Designing a minibinder for YbeY

The target is the endoribonuclease YbeY from Myxococcales, or possibly one domain of it.

Target sequence: MTPRIDLAVERTGVLTPARVRALARRVRKAARAMGCIPEEIDGIELRIVDDPRMQELKAAHLGVAEATDVLAFPAGDALPGEEAPGLGEVVLNRDAVARQAVRPGPDGWLDEATSLAIHGVAHLMGHDHHPRQAARRMLACERRGSRAVGLPCVRPYGGQ

Starting binder, 82 residues: DIEKLIERVIRAIRSLDPNSEIKVIKKGDDYYLSATFSSRSDIRRLARSPSIEVVYLSDSDDDDSLLRVILLVKPRPRKPYI

A model of the two together, with the target as the first chain:
């Protein structure tokens, strides 16, 4: 996959092409460990936006003008003859990732971005963090992905 | 996005009916596809998508005749997850 970077994010110059490629490699490796097949992994779109764009997306699709950290847009229904439907799109908020990162600097950003992308991929696979039984399965799925790429403990989503 | 959706629908039509005669029609902000089919069931399979609405279907008494359909194609965004 090649991540799509919004112009407002690209213009800051903070997110280098090398870091974007590293994120893509880690997300692919994590998705494989989470149980995605190659066709599904190739069908994951990754997009990086800023606070204003995330606020717009959340308002447009969820009715709340709030800049969140990640949105996962499941693919629509497959049309006839589509043999390998994509899973959908994960949209990461570069600014929220930076605020939430435990370690400073580009490596800390990359770890947090990867963790949130894993969360988004779990949603695209059909997981949900409601009710509690589903939340347990989702957390286990996210932990498999995180372990595969050397990330530490996965935090429960929504706990901030 | 609409352009990618149109391409997907065209591929789906060709998958269902390789001989389909397909035209893209833009009217204002809306995109339509005019297509021919030899089977009503293929039209029904295609129209199950929420992004596709059948706005015209020829009513032929002749089973050997091609059916003409006009499809309105619109993105129907799904609710995202946080």
């Amino acid at each position: 996959m090649t991540p799509r970077i919004d112009l407002a994010v690209e213009r800051t110059g903070v997110l280098t092409p090398a870091r974007v490629r590293a994120l893509a490699r880690r997300v692919r490796k994590a998705a494989r460990a989470m149980g995605c097949i190659p066709e599904e992994i190739d069908g994951i779109e990754l997009r990086i936006v800023d606070d204003p764009r995330m606020q717009e997306l959340k308002a447009a699709h969820l009715g709340v003008a709030e800049a969140t950290d990640v949105l996962a847009f499941p693919a629509g229904d497959a049309l006839p003859g589509e043999e390998a439907p994509g899973l959908g799109e994960v949209v990461l908020n570069r600014d929220a990732v930076a605020r939430q990162a435990v370690r400073p600097g580009p490596d800390g950003w990359l770890d947090e971005a990867t963790s949130l992308a894993i969360h988004g991929v779990a949603h695209l696979m059909g997981h949900d963090h409601h009710p509690r039984q589903a939340a347990r399965r989702m957390l286990a799925c996210e932990r498999r992905g995180s372990r595969a790429v050397g990330l530490p403990c996965v935090r429960p989503y929504g706990g901030q | 996005d609409i352009e990618k959706l149109i391409e997907r629908v065209i591929r789906a039509i060709r998958s269902l009916d390789p001989n389909s005669e397909i035209k893209v029609i833009k009217k204002g902000d809306d995109y339509y596809l005019s297509a021919t089919f030899s089977s009503r069931s293929d039209i029904r399979r295609l129209a199950r998508s929420p992004s596709i609405e059948v706005v015209y279907l020829s009513d032929s008494d002749d089973d050997d005749s091609l059916l003409r359909v006009i499809l309105l194609v619109k993105p129907r965004p799904r609710k995202p997850y946080i």

The target's site includes helix residues K58, H61, L62, H119 and H123, a strand from V70 to P74, and loop residues such as T68, L79 to E82, and H129. Each design alters the template, the best binder so far. All structures and outcomes here are model predictions, untested by experiment.

1. How would binding shift with P to L at position 80 and Y to N at position 81? In the binder's tail, P80 rests against target H61, L62, L71 and F73, while Y81 touches target P74 and H123 and hydrogen-bonds backbone to backbone with A72. Binding would probably weaken greatly. No reliable pose emerges, perhaps because asparagine cannot replace the ring's packing, though either substitution could be responsible.

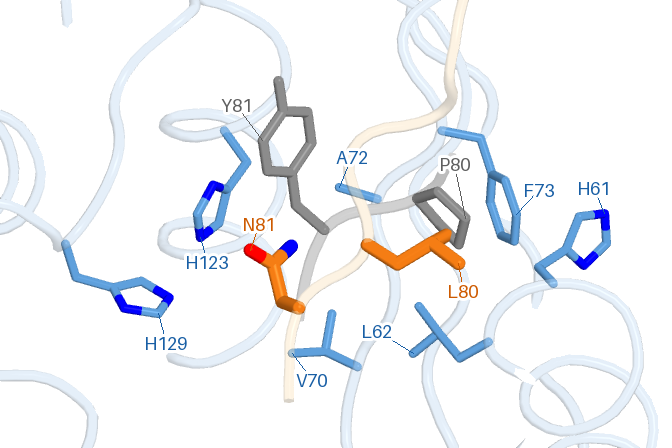
P to L at 80 and Y to N at 81 near target H61, F73 and H123, with old side chains gray, new ones orange and target residues blue. Each close-up shows one of several predicted models, with close polar atoms joined by dashes; the text goes by what most predictions agree on, which may be fewer bonds.

2. Does P to D at position 50 with I to Q at position 82 at least equal the template? Binder loop residue P50 grazes target D77; terminal I82 contacts target L62 and Y157, its backbone bonding to H119, H123 and H129. Yes, it is predicted to surpass it, and becomes the template. Q82 keeps those backbone bonds and adds hydrogen bonds to target K58 and T68. These may outweigh placing D50 near the like-charged D77.

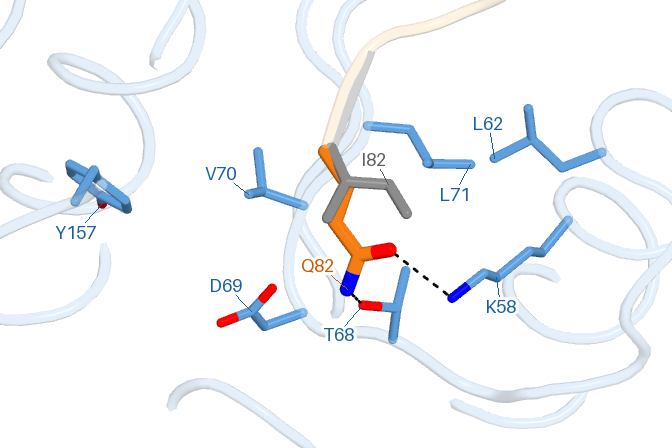
I to Q at 82 near target K58, L62 and T68.

3. Would R to A at position 8 and P to E at position 80 leave binding unaffected? R8, in the binder's first helix, contacts target L79, bonds to D77's backbone and forms a salt bridge with E82; binder P80 lies against target H61, L62, L71 and F73. No, predicted binding drops sharply, with no dependable pose. Losing the salt bridge or putting charge on a largely nonpolar patch could each explain it.

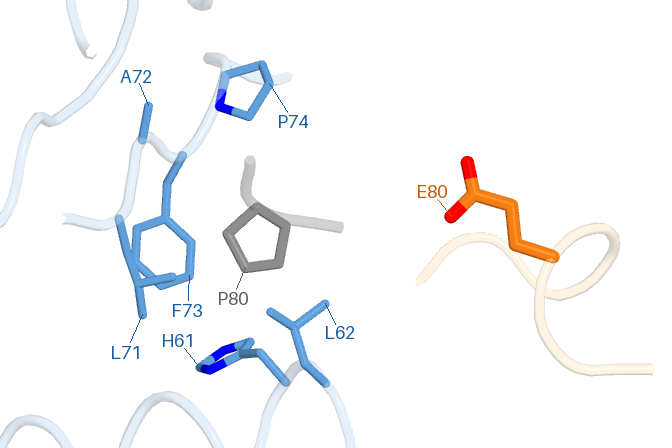
P to E at 80, overlaid on the template's pose, near target L62, L71 and F73.

4. Is S to Y at position 15 positive, negative or null for affinity? This first-helix serine only brushes target P80 and G81. Null, most likely, so the template stays. Tyrosine lies more fully against both, but the added contact apparently counts for little.

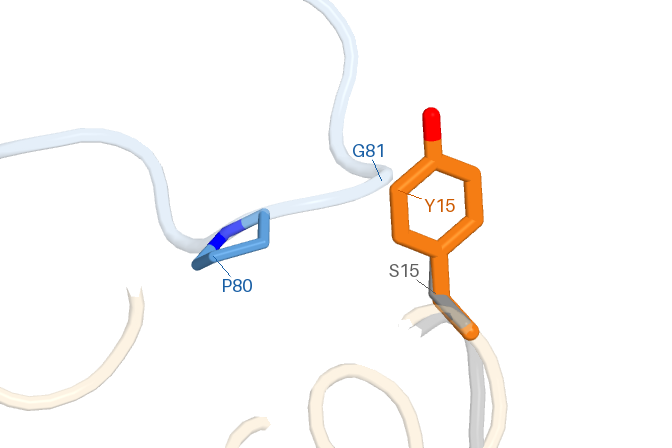
S to Y at 15 beside target P80 and G81, with the old binder overlaid on the new pose.

5. Do S to I at position 15 and L to I at position 46 improve or spoil binding? S15 skims target P80 and G81, and L46, in the binder's second helix, touches that same proline. They seem to do neither in the model. I15 meets target G81 and I46 retains the proline contact, suggesting that this loop tolerates modest nonpolar changes.

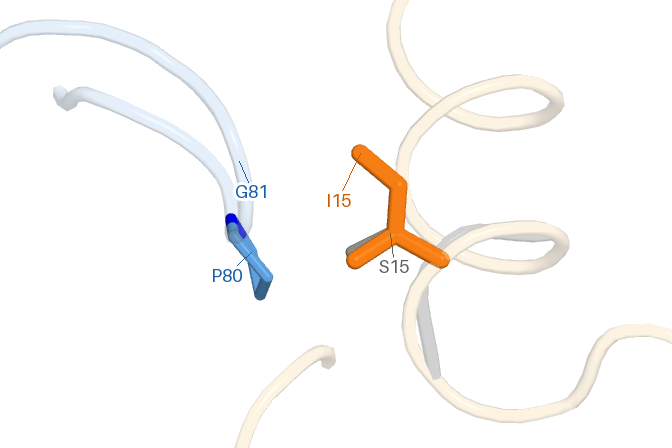
S to I at 15 beside target P80 and G81, with the old binder overlaid on the new pose.

6. How would binding respond to P to V at position 80 alone? The binder's proline sits against target H61, L62, L71 and F73. It would probably strengthen, and this design becomes the template. Valine touches the same four residues, so the contacts do not explain the gain. It may fit more snugly, or suit an extended backbone beside the target's strand.

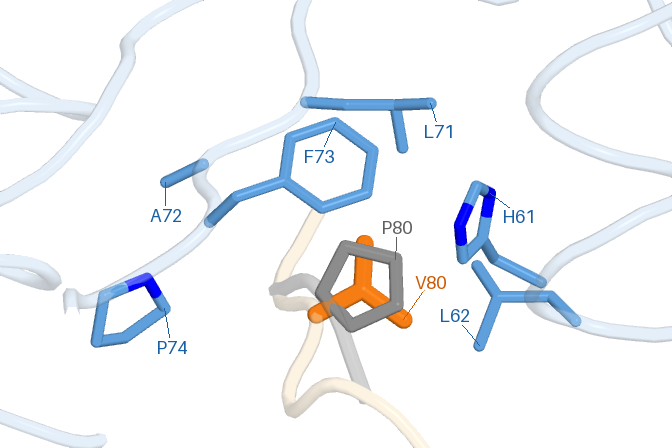
P to V at 80 among target H61, L62, L71 and F73.

7. Can R to I at position 8 with A to W at position 12 match the template? Binder R8 contacts target L79 and pairs with E82, while A12, one turn along, meets target L79 and P80. No, it is predicted to fall far short, without a credible pose. Isoleucine cannot form the salt bridge, and tryptophan may crowd the target's loop.

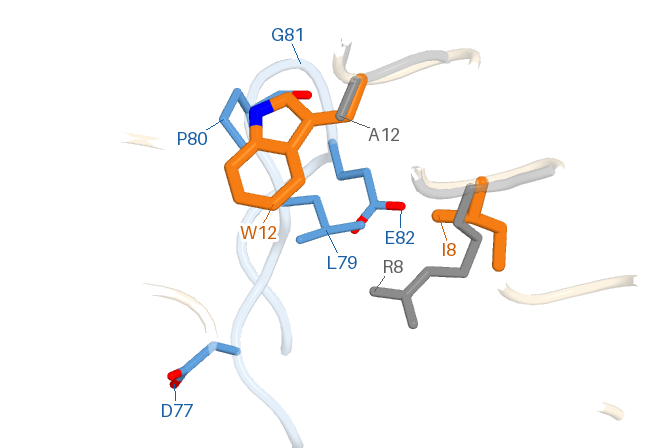
R to I at 8 and A to W at 12, overlaid on the template's pose, near target L79, P80 and E82.

8. Is binding indifferent to S to Y at both positions 15 and 51? Binder S15 grazes target P80 and G81; loop residue S51 has no stable contact. Yes, predicted binding is essentially unaffected. Y15 settles on that pair, while Y51 only brushes target G76, D77 and L79. Binder L46 gains contact with target P80 as A12 loses L79, possibly an even trade.

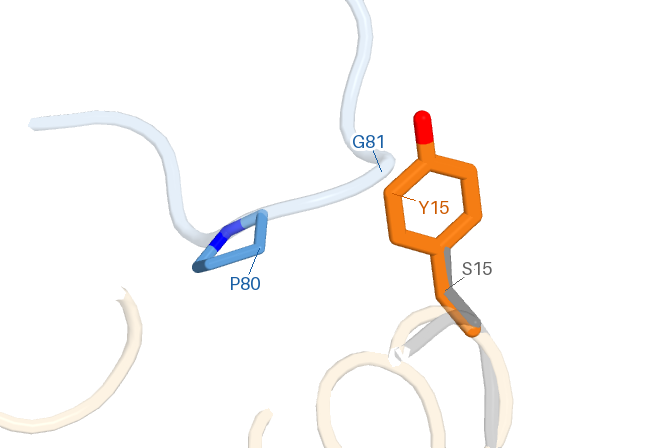
S to Y at 15 near target P80 and G81, with the old binder overlaid on the new pose.

9. How do L to M at position 46 and Q to L at position 82 rate for affinity? Binder L46 lightly touches target P80, and Q82 hydrogen-bonds to target K58 and T68. Negative, most likely. M46 rests on the proline, and L82 contacts target K58, L62, T68 and L71, but leucine's side chain cannot hydrogen-bond. Packing seems a poor replacement here, although binder A12 also loses target L79.

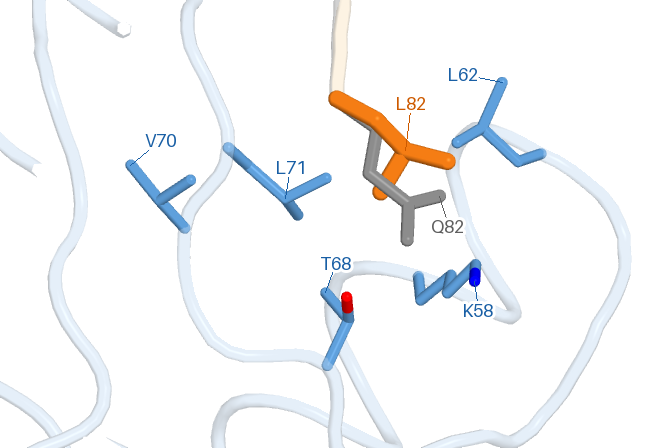
Q to L at 82 near target K58, L62, T68 and L71.

10. Do S to Y at position 15 and R to A at position 45 help or hurt? Binder S15 skims target P80 and G81, and second-helix R45 just reaches that proline. They are predicted to help, and both enter the template. Y15 lies against the two loop residues, while A45's contact stays faint. Since Y15 brought no gain earlier, removing arginine or the combination may matter, but the contacts leave this unsettled.

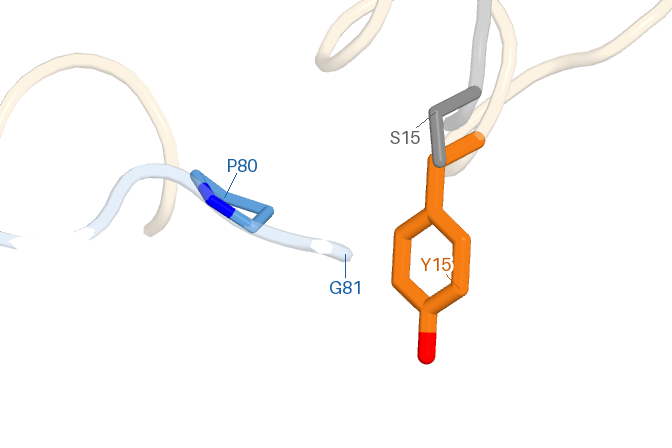
S to Y at 15 beside target P80 and G81.

11. What happens with I to V at positions 2 and 43? Neither residue, in the binder's first and second helices respectively, steadily touches the target. Binding would probably not shift, and the template stays. The valines make no lasting contact either, and these conservative changes presumably preserve the fold.

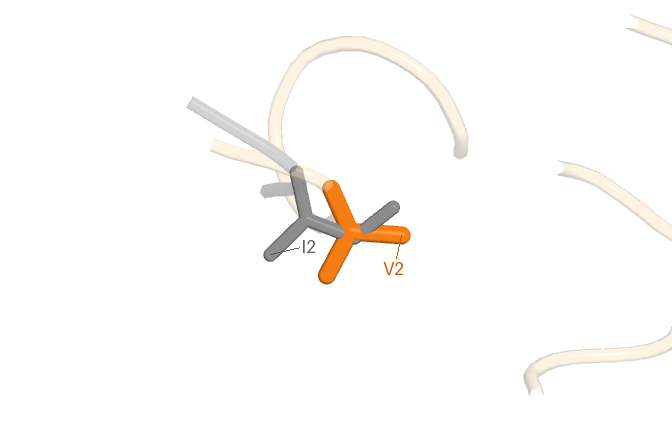
I to V at 2, with no target residue close enough to draw.

12. Does R to N at position 8 with Q to P at position 82 measure up to the template? Binder R8 engages target L79 and E82; Q82 bonds to target K58 and T68, and through its backbone to H119 and H123. No, it falls far short in the prediction. N8 scarcely reaches its partners, P82 keeps only the H119 bond, and binder A12 loses target L79. Both contact regions appear to loosen.

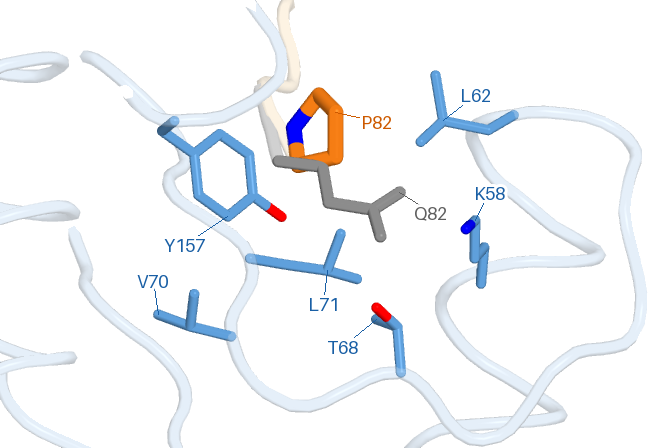
Q to P at 82 near target K58, L62 and T68.

13. Would L to F at position 46 and R to G at position 78 leave binding unchanged? Binder L46 brushes target P80, and tail residue R78 lies against target H61 and F73. No, computed binding drops steeply. F46 rests on the proline, but G78 has no stable contact, and binder K4 approaches the like-charged target R4. Glycine may both remove packing and slacken the tail.

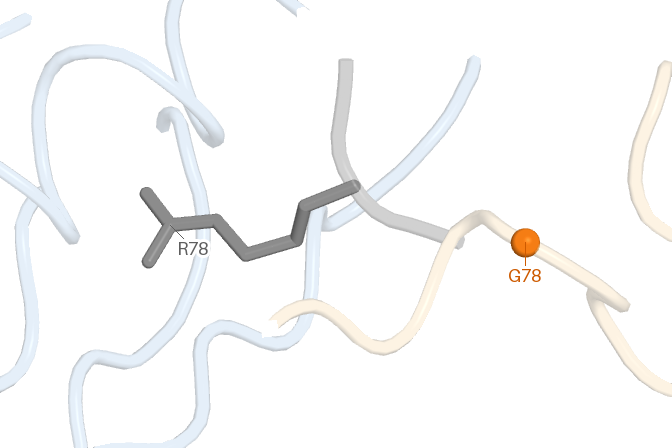
R to G at 78, with the old binder overlaid on the new pose and no target residue close enough to draw.

14. Are L to R at position 46 and R to E at position 78 positive, negative or null? Binder L46 grazes target P80, while R78 contacts the rings of target H61 and F73. Strongly negative, most likely. R46 remains marginal and binder I52 gains target L79. E78 hydrogen-bonds to H61 but loses the ring packing, which arginine's long, flat-ended side chain may supply better. A charge at 46 could also disturb the binder's fold.

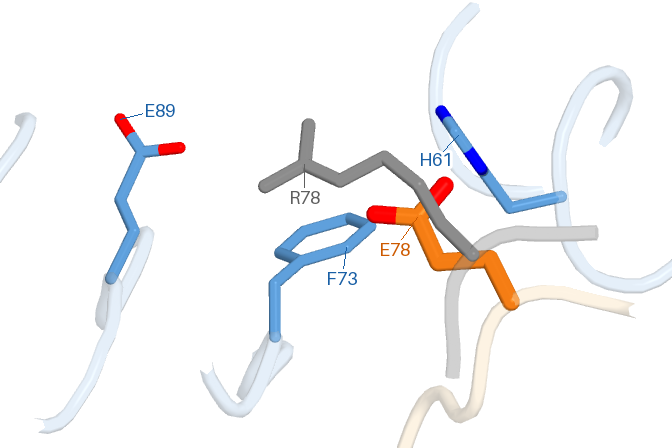
R to E at 78 near target H61, F73 and E89.

15. Does D to S at position 1 improve or spoil binding? The binder's first residue has no steady target contact. It is predicted to spoil it badly. Serine makes none either, and although binder A12 loses target P80, the contacts do not account for so large a drop.

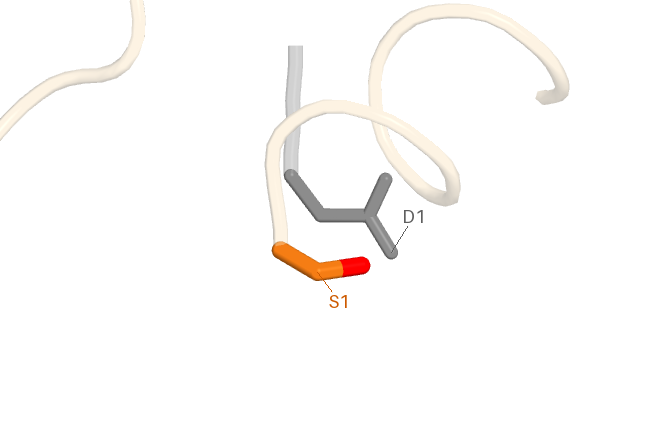
D to S at 1, with no target residue close enough to draw.

16. How would binding change with K to T at position 79 and Y to E at position 81? Binder K79 skims target A72, F73 and P74; Y81 bonds to A72's backbone and rests on P74 and H123. It would likely weaken greatly, and no reliable pose appears. As with asparagine earlier, losing the aromatic ring is a plausible cause, though neither design isolates it.

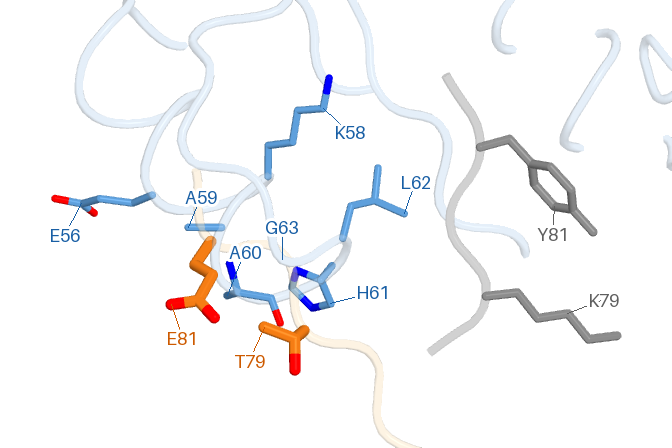
K to T at 79 and Y to E at 81, overlaid on the template's pose, near target K58, H61 and L62.

17. Is V to Y at position 80 with Q to Y at position 82 as good as the template? Binder V80 contacts target H61, L62, L71 and F73, while Q82 bonds to target K58, T68, H119 and H123. No, it is expected to fall far short. Y80 loses L71, and Y82 trades those bonds for contact with L62 and a backbone bond to H129. Two large rings may prevent the tail from seating.

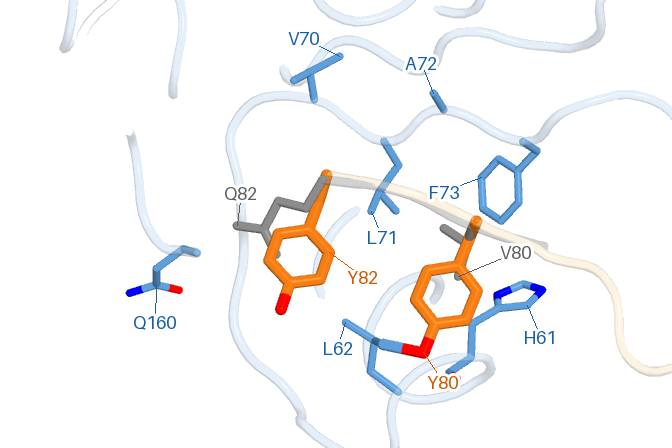
V to Y at 80 and Q to Y at 82 near target H61, L62, L71 and F73.

The best binder is design 10, predicted to bind far better than the start, with a confidently modelled interface. It carries the substitutions to Y15, A45, D50, V80 and Q82.

Final sequence: DIEKLIERVIRAIRYLDPNSEIKVIKKGDDYYLSATFSSRSDIRALARSDSIEVVYLSDSDDDDSLLRVILLVKPRPRKVYQ

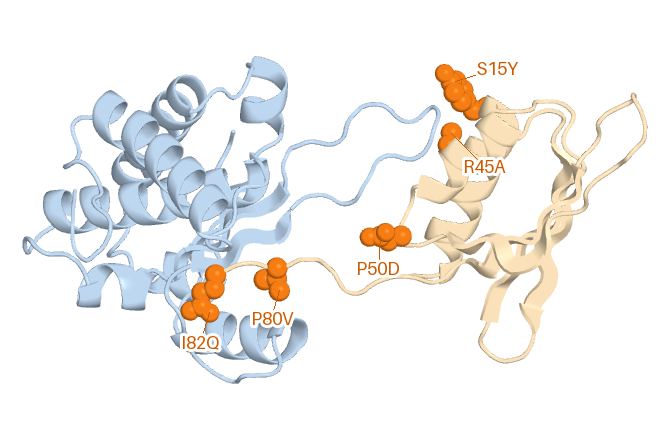
The final complex, with the target pale blue, the binder pale orange and side chains that differ from the start as orange spheres.

The predictions favor a binder that holds two regions. Its tail needs a long side chain like R78 against target H61 and F73, a compact nonpolar V80 reaching L62 and L71, and an aromatic Y81 against P74 and H123, its backbone paired with A72. Polar Q82 bonds to target K58 and T68 while its backbone meets H119 and H123. On the first helix, positively charged R8 pairs with target E82, and small A12, with Y15 and L16, covers target L79 to G81.

The predictions argue against removing R8, R78 or Y81, adding bulk at 12, placing charge or large rings at 80, and giving up Q82's hydrogen bonds, though these warnings come from paired substitutions. They also favor keeping D1, for reasons the interface does not reveal.